Designing an antibody Fv against a bacterial DUF5615 domain-containing protein

The starting design is an antibody Fv whose heavy chain (HC) and light chain (LC) sit mainly against the acidic C-terminal end of a bacterial DUF5615 domain-containing protein. Nothing here is measured: all structures and binding effects are model predictions.

Target sequence: MDEEVILSHLEALAHSLGIKVRYEDLAGETAFSAGGLCRIKNQQVIIVNERAPVREKTRTLAKALSRFDLNQVYIRPALRDFLEEEREAEV

Starting design: VH: QVQLQQPGAELVRPGASVKLSCKASGYTSTTIVINWFKQRPDQGLEWIGRINLKKGRKHYNQKFKDKAILTVDRSSSTAYMQLSSLTSEDSAVYYCTREELGSSDEDIKEYWGQGTSVTVSS VL: DVVMTQTPLSLPVSLGDQASISCRSSQTEGILPWNMTLHWYLQKPGQSPKLLIYKNSNRYSGVPDRFSGSGSGTDFTLKISRVEAEDLGVYFCSQTYNFVRTFGGGTKLEIK

Predicted starting complex, target first:
């Protein structure tokens, strides 16, 4: 599956969960702290580094969304497999 | 307490194959991943691959892709690793681990088997 | 392929000393939080490795707070604030990058 297609589906998933996705220029001090899930004014927001390649953007979204219990959420089978595969790799 | 059961030792001849077992005890409703590792005293610890116990999804370290085959038997909750075309370089302790993935990526439990010592000798 | 370089190979200490173990990743491009998962393990003599620190700085359940992990980019450090006898053994760092896990060569923490 094309990484841009995966990114689009992850953005849609975030929106369906009521989670805002913001792209920001994170010319940050470390690559490991750039972007991620945060809470702004009682709203959950995923910050994605605007400068990051598509692959890195998809992984930022996938990691942030993995913090939610997605077991009761409809997710396209291929996208669910992608999210599960990412989690399995980190252990 | 959760346990992973591995045979203690296997003695095999060069050129043969061996199938190592890793029996996961203890039920959980969460996702279980089994990872496999090779350890030699002078070579350190190497990751061989992983397999999802329920779905059978697997990934291999490219170094081991032609050496190891990972499978699961869901009915017995047992993961297997078959090593083929054995040489002295395959003599090592082989560990399996059980990772239980909770509802979030911060909810992880990890258990190690005791290891199987494989000796390849003529 | 990623190479993890640990230093020192052997670290002799007295009980109560502070100990510091370094781990460096050869992966210099695409090093981002989602791409790099850095763990620390302790293997005591005759035992299986055990997880100490996962994802750079998180202590695993039951690990004392004298253990801390830190670092960024390609350079990571495990610190033990006051070494106790049960801390002796071989320490490994591990990195997962693009679904592949690699280990450092190990650091043996031992009594002077």
């Amino acid at each position: 599956m094309d990484e841009e297609v995966i990114l689009s589906h992850l953005e849609a998933l975030a929106h369906s969960l009521g989670i805002k996705v913001r792209y920001e220029d994170l010319a940050g001090e470390t690559a490991f702290s750039a972007g991620g899930l945060c809470r702004i004014k009682n709203q959950q927001v995923i910050i994605v580094n605007e400068r990051a390649p598509v692959r890195e953007k998809t992984r930022t979204l996938a990691k942030a969304l993995s913090r939610f219990d997605l077991n009761q959420v409809y997710i396209r089978p291929a996208l669910r497999d992608f999210l599960e595969e990412e989690r399995e790799a980190e252990v | 307490q959760v346990q992973l059961q591995q045979p203690g030792a296997e003695l095999v001849r060069p050129g043969a194959s061996v199938k190592l077992s890793c029996k996961a005890s203890g039920y959980t409703s969460t996702t279980i991943v089994i990872n496999w590792f090779k350890q030699r005293p002078d070579q350190g610890l190497e990751w061989i691959g992983r397999i999802n116990l329920k779905k059978g999804r697997k990934h291999y370290n490219q170094k081991f892709k032609d050496k190891a085959i990972l499978t699961v038997d869901r009915s017995s909750s047992t993961a297997y690793m078959q090593l083929s075309s054995l040489t002295s370089e395959d003599s090592a302790v082989y560990y399996c681990t059980r990772e239980e993935l909770g509802s979030s990526d911060e909810d992880i439990k990890e258990y190690w088997g005791q290891g199987t010592s494989v000796t390849v000798s003529s | 392929d990623v190479v993890m370089t640990q230093t020192p190979l052997s670290l002799p200490v007295s009980l109560g000393d502070q100990a510091s173990i370094s781990c460096r990743s050869s992966q210099t491009e695409g090093i981002l939080p989602w791409n790099m998962t850095l763990h620390w393990y302790l293997q005591k003599p005759g035992q299986s490795p055990k997880l100490l620190i996962y994802k750079n700085s998180n202590r695993y359940s039951g690990v004392p707070d004298r253990f801390s992990g830190s670092g960024s980019g390609t350079d990571f450090t495990l610190k033990i604030s006051r070494v106790e006898a049960e801390d002796l053994g071989v320490y490994f760092c591990s990195q997962t990058y693009n679904f592949v896990r690699t280990f450092g060569g190990g650091t043996k923490l031992e009594i002077k």

Numbering is sequential along each chain, not by an antibody scheme, and residues without HC or LC belong to the target. HC Lys55 and HC Arg57 form salt bridges among Asp81, Glu84 and Glu88. CDR-H3 packs against Arg87, Glu88 and the last residue, Val91, while CDR-L1 reaches Phe32 and Glu56. Each trial mutates the baseline, the best design so far.

Trial 1. Would HC Ser104→Thr + LC Trp34→Gly disrupt binding? The serine makes a backbone hydrogen bond with Arg87; the tryptophan packs on Glu56 and hydrogen-bonds to its backbone. Result: No, predicted binding improves greatly, and this becomes the baseline. The threonine keeps the bond and adds packing on Arg67, Phe68 and Asp69, while the glycine only grazes Ala31 and Ala34. The added packing, a less crowded CDR-L1, or both may be responsible.

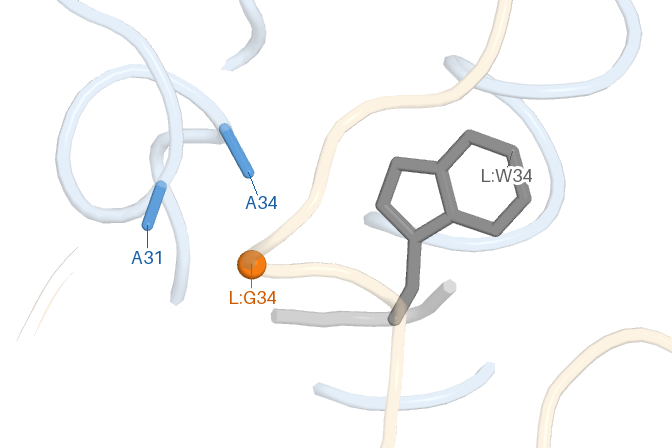
LC Trp34→Gly near Ala31 and Ala34, with old side chains gray, new ones orange and target residues blue. In every panel, a dashed line is a polar contact in that particular model; some don't hold up in repeat predictions, and the text doesn't count them.

Trial 2. Does HC Thr104→Ser + LC Phe99→Leu gain or lose affinity? The threonine contacts Arg67, Phe68, Asp69 and Arg87; the phenylalanine rests on Glu85 and Ala89. Result: Neither; predicted affinity is similar, and the baseline stays. Serine retains only the Arg87 bond, while leucine covers Glu85, Glu86 and Ala89. Unless the effects cancel, both the threonine's methyl and the aromatic ring look dispensable.

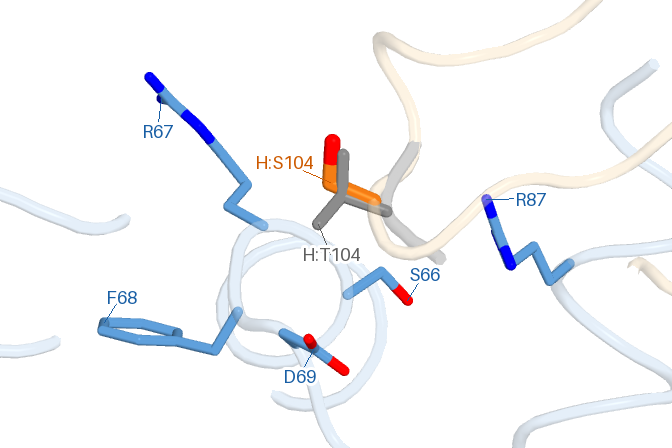
HC Thr104→Ser beside Arg67, Phe68, Asp69 and Arg87.

Trial 3. Is LC Asn98→Asp + LC Phe99→Ala worth making? The asparagine hydrogen-bonds to Arg59, and the phenylalanine packs on Glu85 and Ala89. Result: Probably not; predicted binding falls sharply. Aspartate forms salt bridges with Arg55 and Arg59, but alanine scarcely reaches Ala89, and HC His59 loses Glu85. The new charge pairs may not compensate for the lost hydrophobic cover.

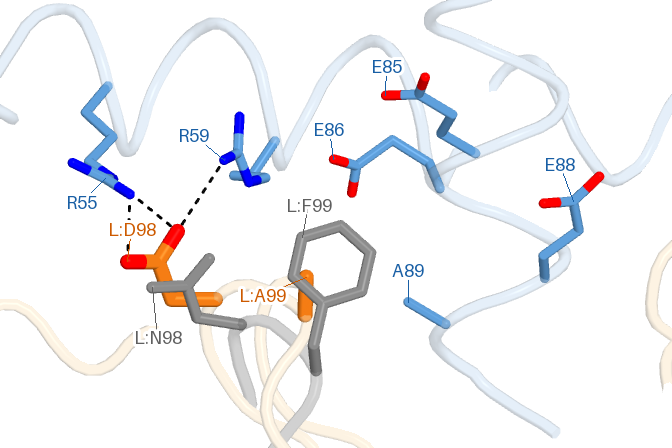
LC Asn98→Asp + LC Phe99→Ala near Arg55, Arg59, Glu85 and Ala89.

Trial 4. Does HC Gly102→Ala + LC Asn98→Tyr cost any binding? The glycine's backbone bonds to Arg87, and the asparagine bonds to Arg59. Result: Yes, a large loss is predicted. The model finds no reliable placement for this variant, so contacts cannot explain it. Both mutations add bulk, possibly where there is little room.

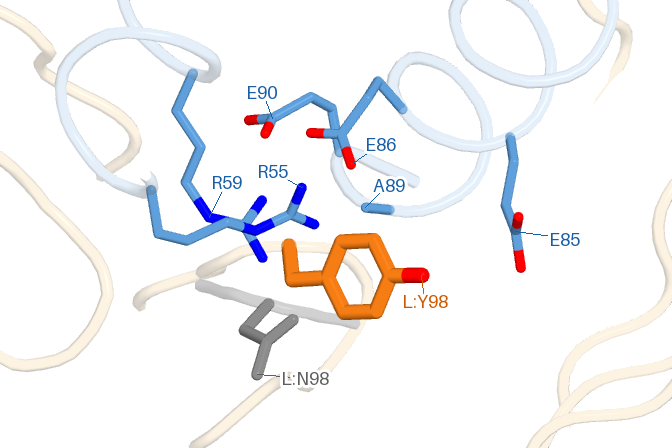
LC Asn98→Tyr overlaid on the baseline pose near Arg55 and Arg59.

Trial 5. Is HC Arg50→Val + LC Phe99→Arg predicted to strengthen or weaken binding? The arginine hydrogen-bonds to the Val91 backbone, and the phenylalanine lies against Glu85 and Ala89. Result: It is predicted to weaken it greatly, leaving no trustworthy pose. Valine cannot supply that hydrogen bond, and arginine may be a poor packing substitute despite the nearby glutamates.

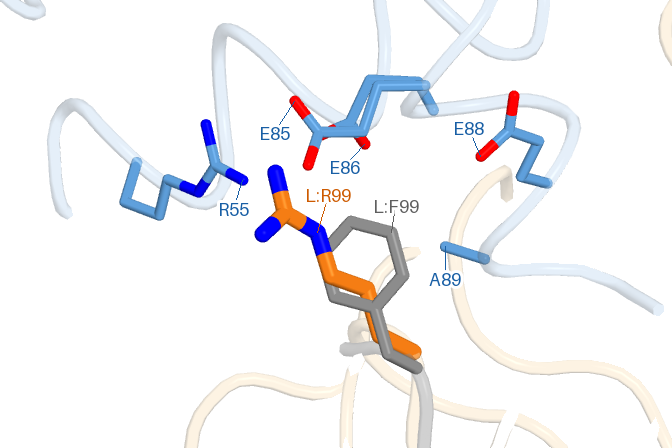
LC Phe99→Arg overlaid on the baseline pose near Glu85, Glu86 and Ala89.

Trial 6. Would HC Ile108→Phe + LC Pro33→Trp disrupt binding? The isoleucine packs on Val91 and the proline on Ala31. Result: Yes, predicted binding drops. Phenylalanine still meets Val91 and tryptophan lies against Arg59 and Lys63, but LC Leu32 loses Ala52 and Glu56. The large indole may displace its neighbor.

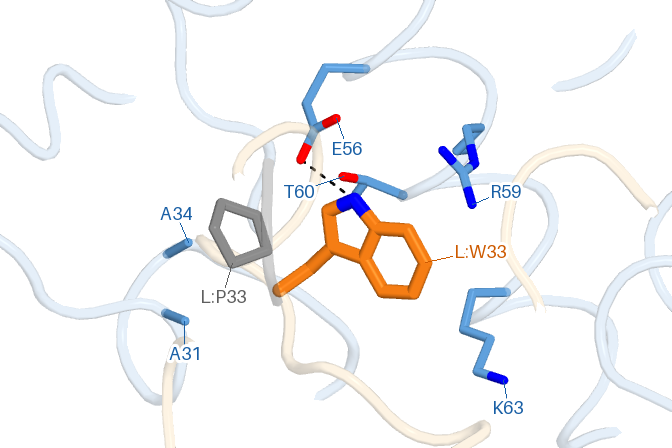
LC Pro33→Trp near Ala31, Glu56, Arg59 and Lys63.

Trial 7. Does HC Ile108→Pro + LC Gly34→Glu gain or lose affinity? The isoleucine contacts Val91; the glycine just brushes Ala31 and Ala34. Result: Much affinity is predicted to be lost, and the docking is too uncertain to show why. Proline might distort CDR-H3, or glutamate might crowd CDR-L1 and bring negative charge to an acidic target.

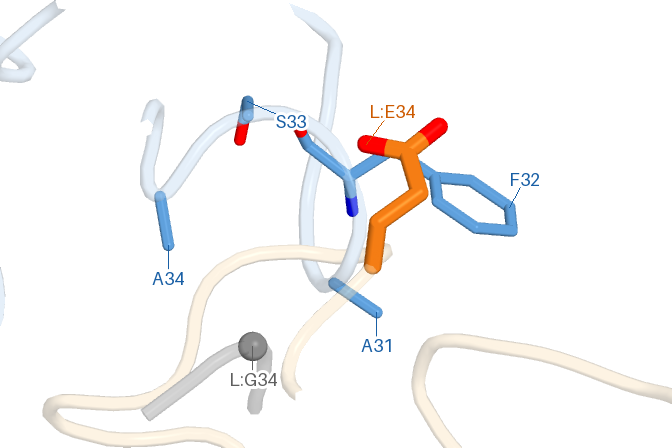
LC Gly34→Glu overlaid on the baseline pose near Ala31, Phe32 and Ala34.

Trial 8. Is HC Thr31→Asn + LC Leu32→Asn worth making? The threonine hydrogen-bonds to Glu84; the leucine packs on Ala34, Ala52 and Glu56, with a backbone bond to the last. Result: Probably not; a steep fall in binding is predicted. Both asparagines make only glancing contact, and LC Asn35 loses its bond to the Glu56 backbone. Loosening two sites at once is a plausible cause.

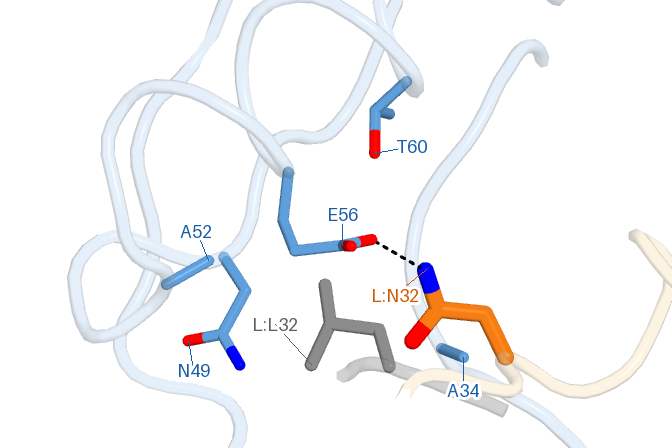
LC Leu32→Asn near Ala34, Ala52 and Glu56.

Trial 9. Does HC Asp105→Ala + HC Glu106→Leu cost any binding? The aspartate packs on Ser66 and Arg67 and bonds to Ser66 backbone to backbone; the glutamate hardly reaches Arg67. Result: No, predicted binding improves, and this becomes the baseline. Alanine keeps the Ser66 contacts, and leucine packs on Arg67. Neither acid had a salt bridge, so trading them for nonpolar groups may add packing while easing repulsion from the acidic C-terminal stretch.

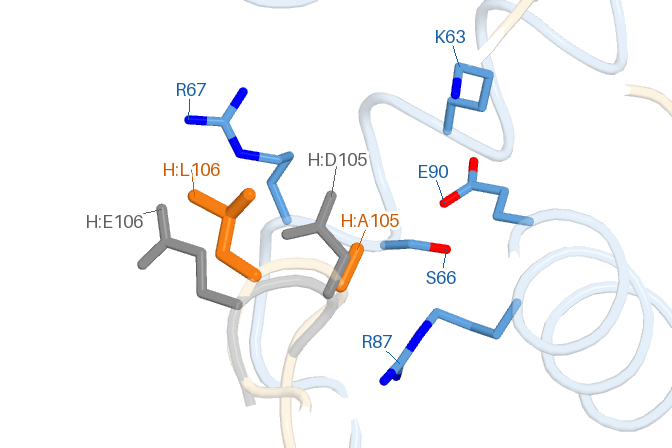
HC Asp105→Ala + HC Glu106→Leu beside Ser66, Arg67 and Glu90.

Trial 10. Is HC Val33→Ile + LC Tyr97→Ala predicted to strengthen or weaken binding? The valine packs on Glu88 and Val91; the tyrosine both packs on and hydrogen-bonds to Glu56 and Arg59. Result: It is predicted to weaken it. Isoleucine keeps the same partners, whereas alanine has no lasting contact, making the missing tyrosine the likelier cause.

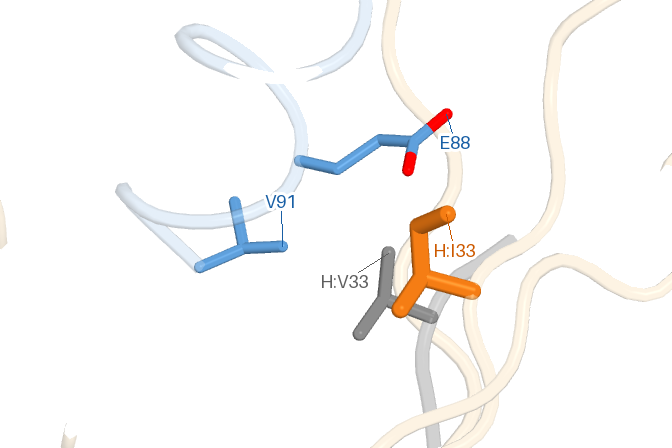
HC Val33→Ile beside Glu88 and Val91.

Trial 11. Would LC Ile31→Ser + LC Leu32→Asn disrupt binding? The isoleucine grazes Glu56; the leucine packs on Asn49, Ala52 and Glu56, with a backbone bond to Glu56. Result: No, predicted binding looks undisturbed, and the baseline stays. Serine makes a backbone bond with Asn49, and asparagine bonds to Thr60. Unlike in trial 8, polar contacts appear to stand in for the leucine's packing.

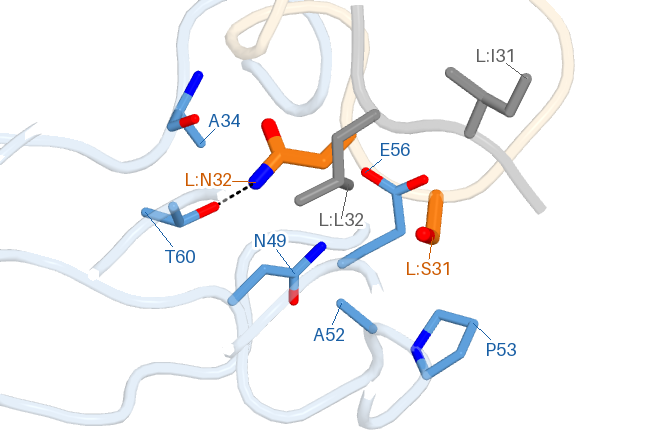
LC Ile31→Ser + LC Leu32→Asn near Asn49, Glu56 and Thr60.

Trial 12. Does LC Gly30→Pro + LC Pro33→Asn gain or lose affinity? The glycine skims Pro53 and Glu56, and the proline has no stable partner in this baseline. Result: It is predicted to lose affinity. The new proline only brushes Ser33 and Ala34, the asparagine finds no partner, and LC Leu32 loses its Ala52 packing and Glu56 bond. Moving the rigid residue may bend the loop unfavorably.

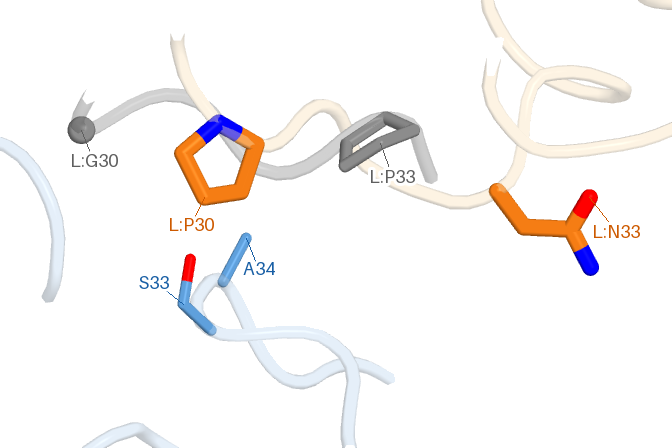
LC Gly30→Pro + LC Pro33→Asn near Ser33 and Ala34.

Trial 13. Is LC Tyr97→Leu + LC Asn98→Asp worth making? The tyrosine engages Glu56 and Arg59, and the asparagine bonds to Arg59. Result: Probably not; binding is predicted to fall. Aspartate again pairs with Arg55 and Arg59, but leucine, like alanine earlier, makes no sustained contact. This suggests that the site needs tyrosine's reach and hydroxyl, not just a hydrophobic group.

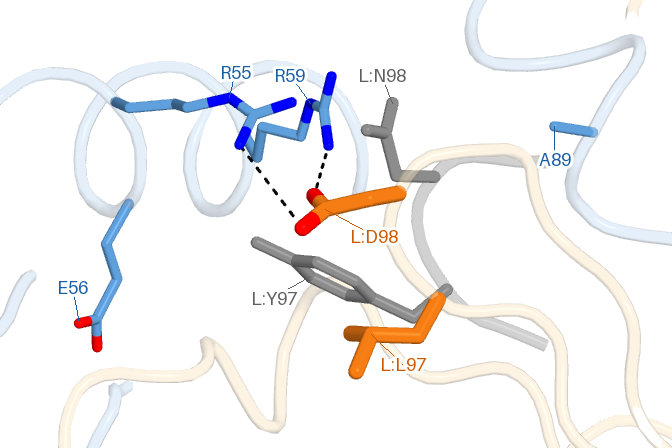
LC Tyr97→Leu + LC Asn98→Asp near Arg55, Glu56 and Arg59.

Trial 14. Does HC Ser103→Pro + LC Pro33→Asn cost any binding? The serine lies loosely by Phe68, Asp69, Asn71 and Arg87, while the proline lacks a regular partner. Result: No, predicted binding holds, and the baseline stays. The new proline packs on Asp69, the asparagine makes only faint contacts, and LC Leu32 loses Ala52 and Glu56. Small gains and losses may balance.

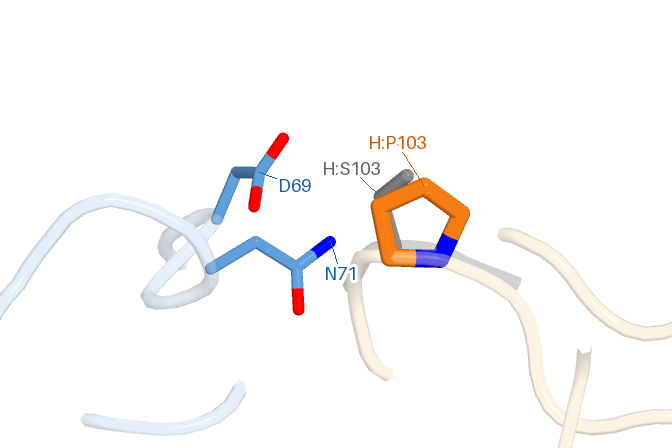
HC Ser103→Pro beside Asp69 and Asn71.

Trial 15. Is LC Gly30→Glu + LC Arg101→Leu predicted to strengthen or weaken binding? The glycine lightly touches Pro53 and Glu56, and the arginine lightly touches Val91. Result: It is predicted to weaken it greatly, with no dependable pose. Such light contacts do not explain the loss, though both mutations make the binder more negative against an acidic surface.

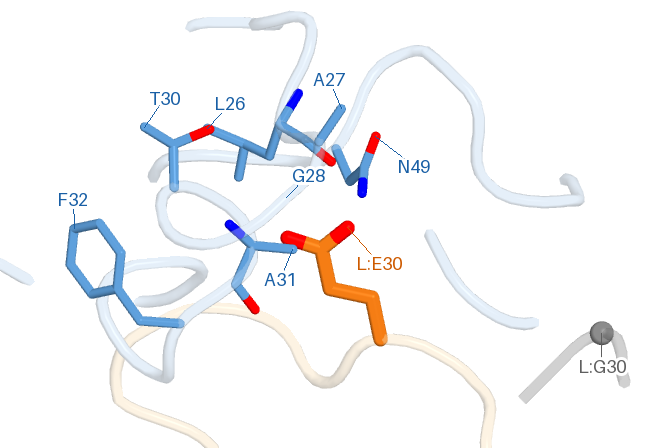
LC Gly30→Glu overlaid on the baseline pose near Leu26, Ala31 and Asn49.

Trial 16. Would LC Asn35→Ile + LC Thr96→Ile disrupt binding? The asparagine hydrogen-bonds to Glu56 and Thr60 and packs on Arg59 and Lys63; the threonine packs on Glu90. Result: Yes, predicted binding declines. LC Ile96 covers Ala89, Glu90 and Val91, but LC Ile35 falls out of steady contact. The added packing probably cannot replace the amide's hydrogen bonds.

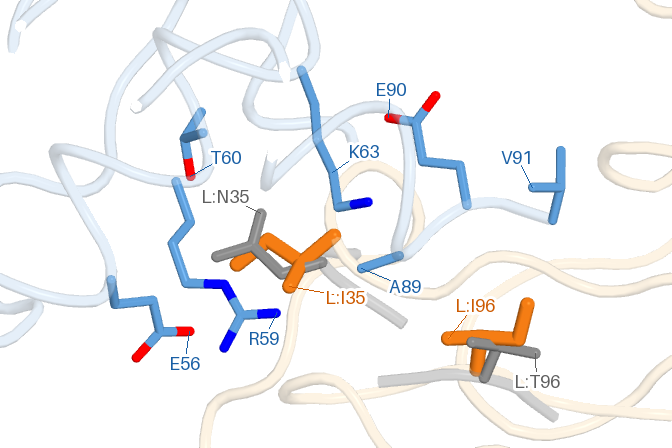
LC Asn35→Ile + LC Thr96→Ile near Glu56, Thr60, Glu90 and Val91.

Trial 17. Does LC Ile31→Ser + LC Pro33→Asn gain or lose affinity? The isoleucine barely meets Glu56, and the proline holds nothing consistently. Result: It is predicted to gain affinity and becomes the baseline. Serine only grazes Ala34, but asparagine hydrogen-bonds to Asn49 and Glu56 and makes a backbone bond with Thr60. LC Leu32 shifts to Leu26 and Gly35. Neither mutation gave a gain in its earlier pairings, so they may work together to reseat the loop.

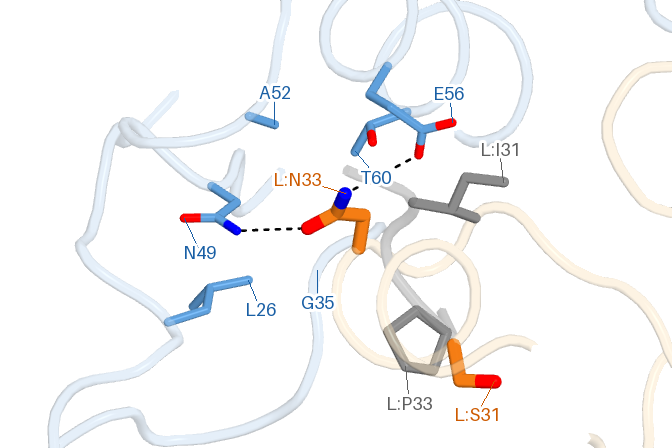
LC Ile31→Ser + LC Pro33→Asn near Asn49, Glu56 and Thr60.

Trial 18. Is HC Asn52→Gly + HC Leu101→Val worth making? The asparagine hydrogen-bonds to Glu88, and the leucine packs on Arg87, Glu88 and Val91. Result: Probably not; predicted binding falls sharply. Glycine hardly touches Glu88, and valine keeps only Arg87 and Val91. The pose shifts, and backbone bonds to Ala89 and Val91 disappear. Shortening both side chains likely releases Glu88 as an anchor.

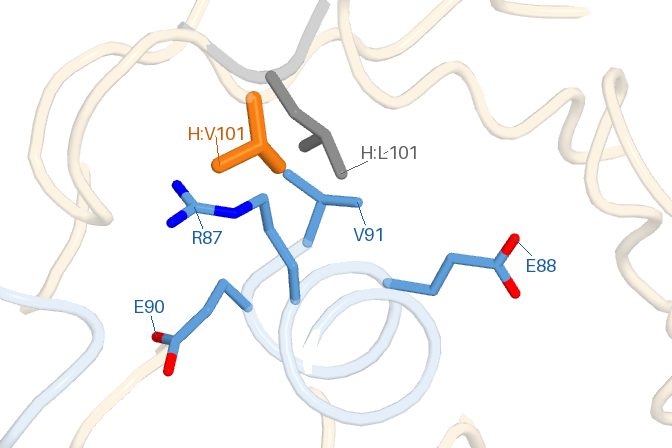
HC Leu101→Val beside Arg87, Glu88 and Val91.

The best design comes from trial 17 and carries HC Ser104→Thr + HC Asp105→Ala + HC Glu106→Leu + LC Ile31→Ser + LC Pro33→Asn + LC Trp34→Gly. It is predicted to bind far better than the start, and its interface is modelled with confidence.

Final design: VH: QVQLQQPGAELVRPGASVKLSCKASGYTSTTIVINWFKQRPDQGLEWIGRINLKKGRKHYNQKFKDKAILTVDRSSSTAYMQLSSLTSEDSAVYYCTREELGSTALDIKEYWGQGTSVTVSS VL: DVVMTQTPLSLPVSLGDQASISCRSSQTEGSLNGNMTLHWYLQKPGQSPKLLIYKNSNRYSGVPDRFSGSGSGTDFTLKISRVEAEDLGVYFCSQTYNFVRTFGGGTKLEIK

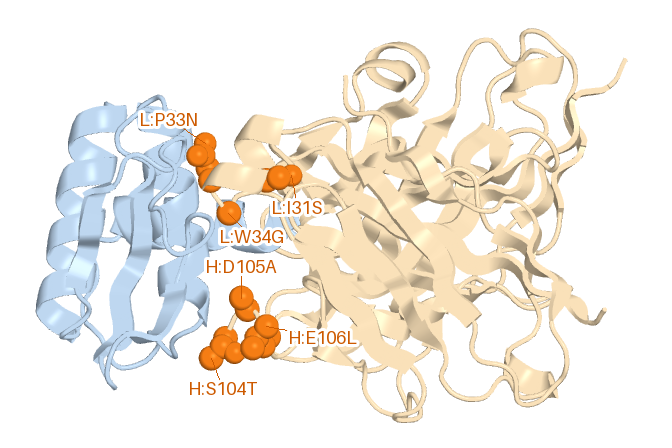
The final complex, with the target pale blue, the binder pale orange and side chains that differ from the start as orange spheres.

What does this target want from a binder? Because the mutations come in pairs, single-position preferences are inferences. Along the C-terminal helix, the predictions favor positive charge and hydrogen-bond donors: HC Lys55 and HC Arg57 for its acids, HC Asn52 for Glu88, LC Lys55 for Glu90, and HC Arg50 and LC Arg101 for the terminal backbone. Hydrophobic cover comes from HC Val33, HC Leu101 and HC Ile108 around Val91, and from phenylalanine or leucine at LC 99 over Glu85 and Ala89.

Near Ser66, Arg67 and Arg87, the predictions favor backbone bonds from HC Gly102 and a threonine or serine at HC 104, followed by nonpolar HC Ala105 and HC Leu106. Around Glu56, Arg59 and Thr60, they favor neutral hydrogen-bonding side chains: LC Tyr97, LC Asn98, LC Asn35, and LC Asn33 paired with LC Ser31. They disfavor added acids in the light-chain loops, tryptophan at LC 33 or LC 34, replacing LC Gly30, and shortening the side chains that hold Glu88.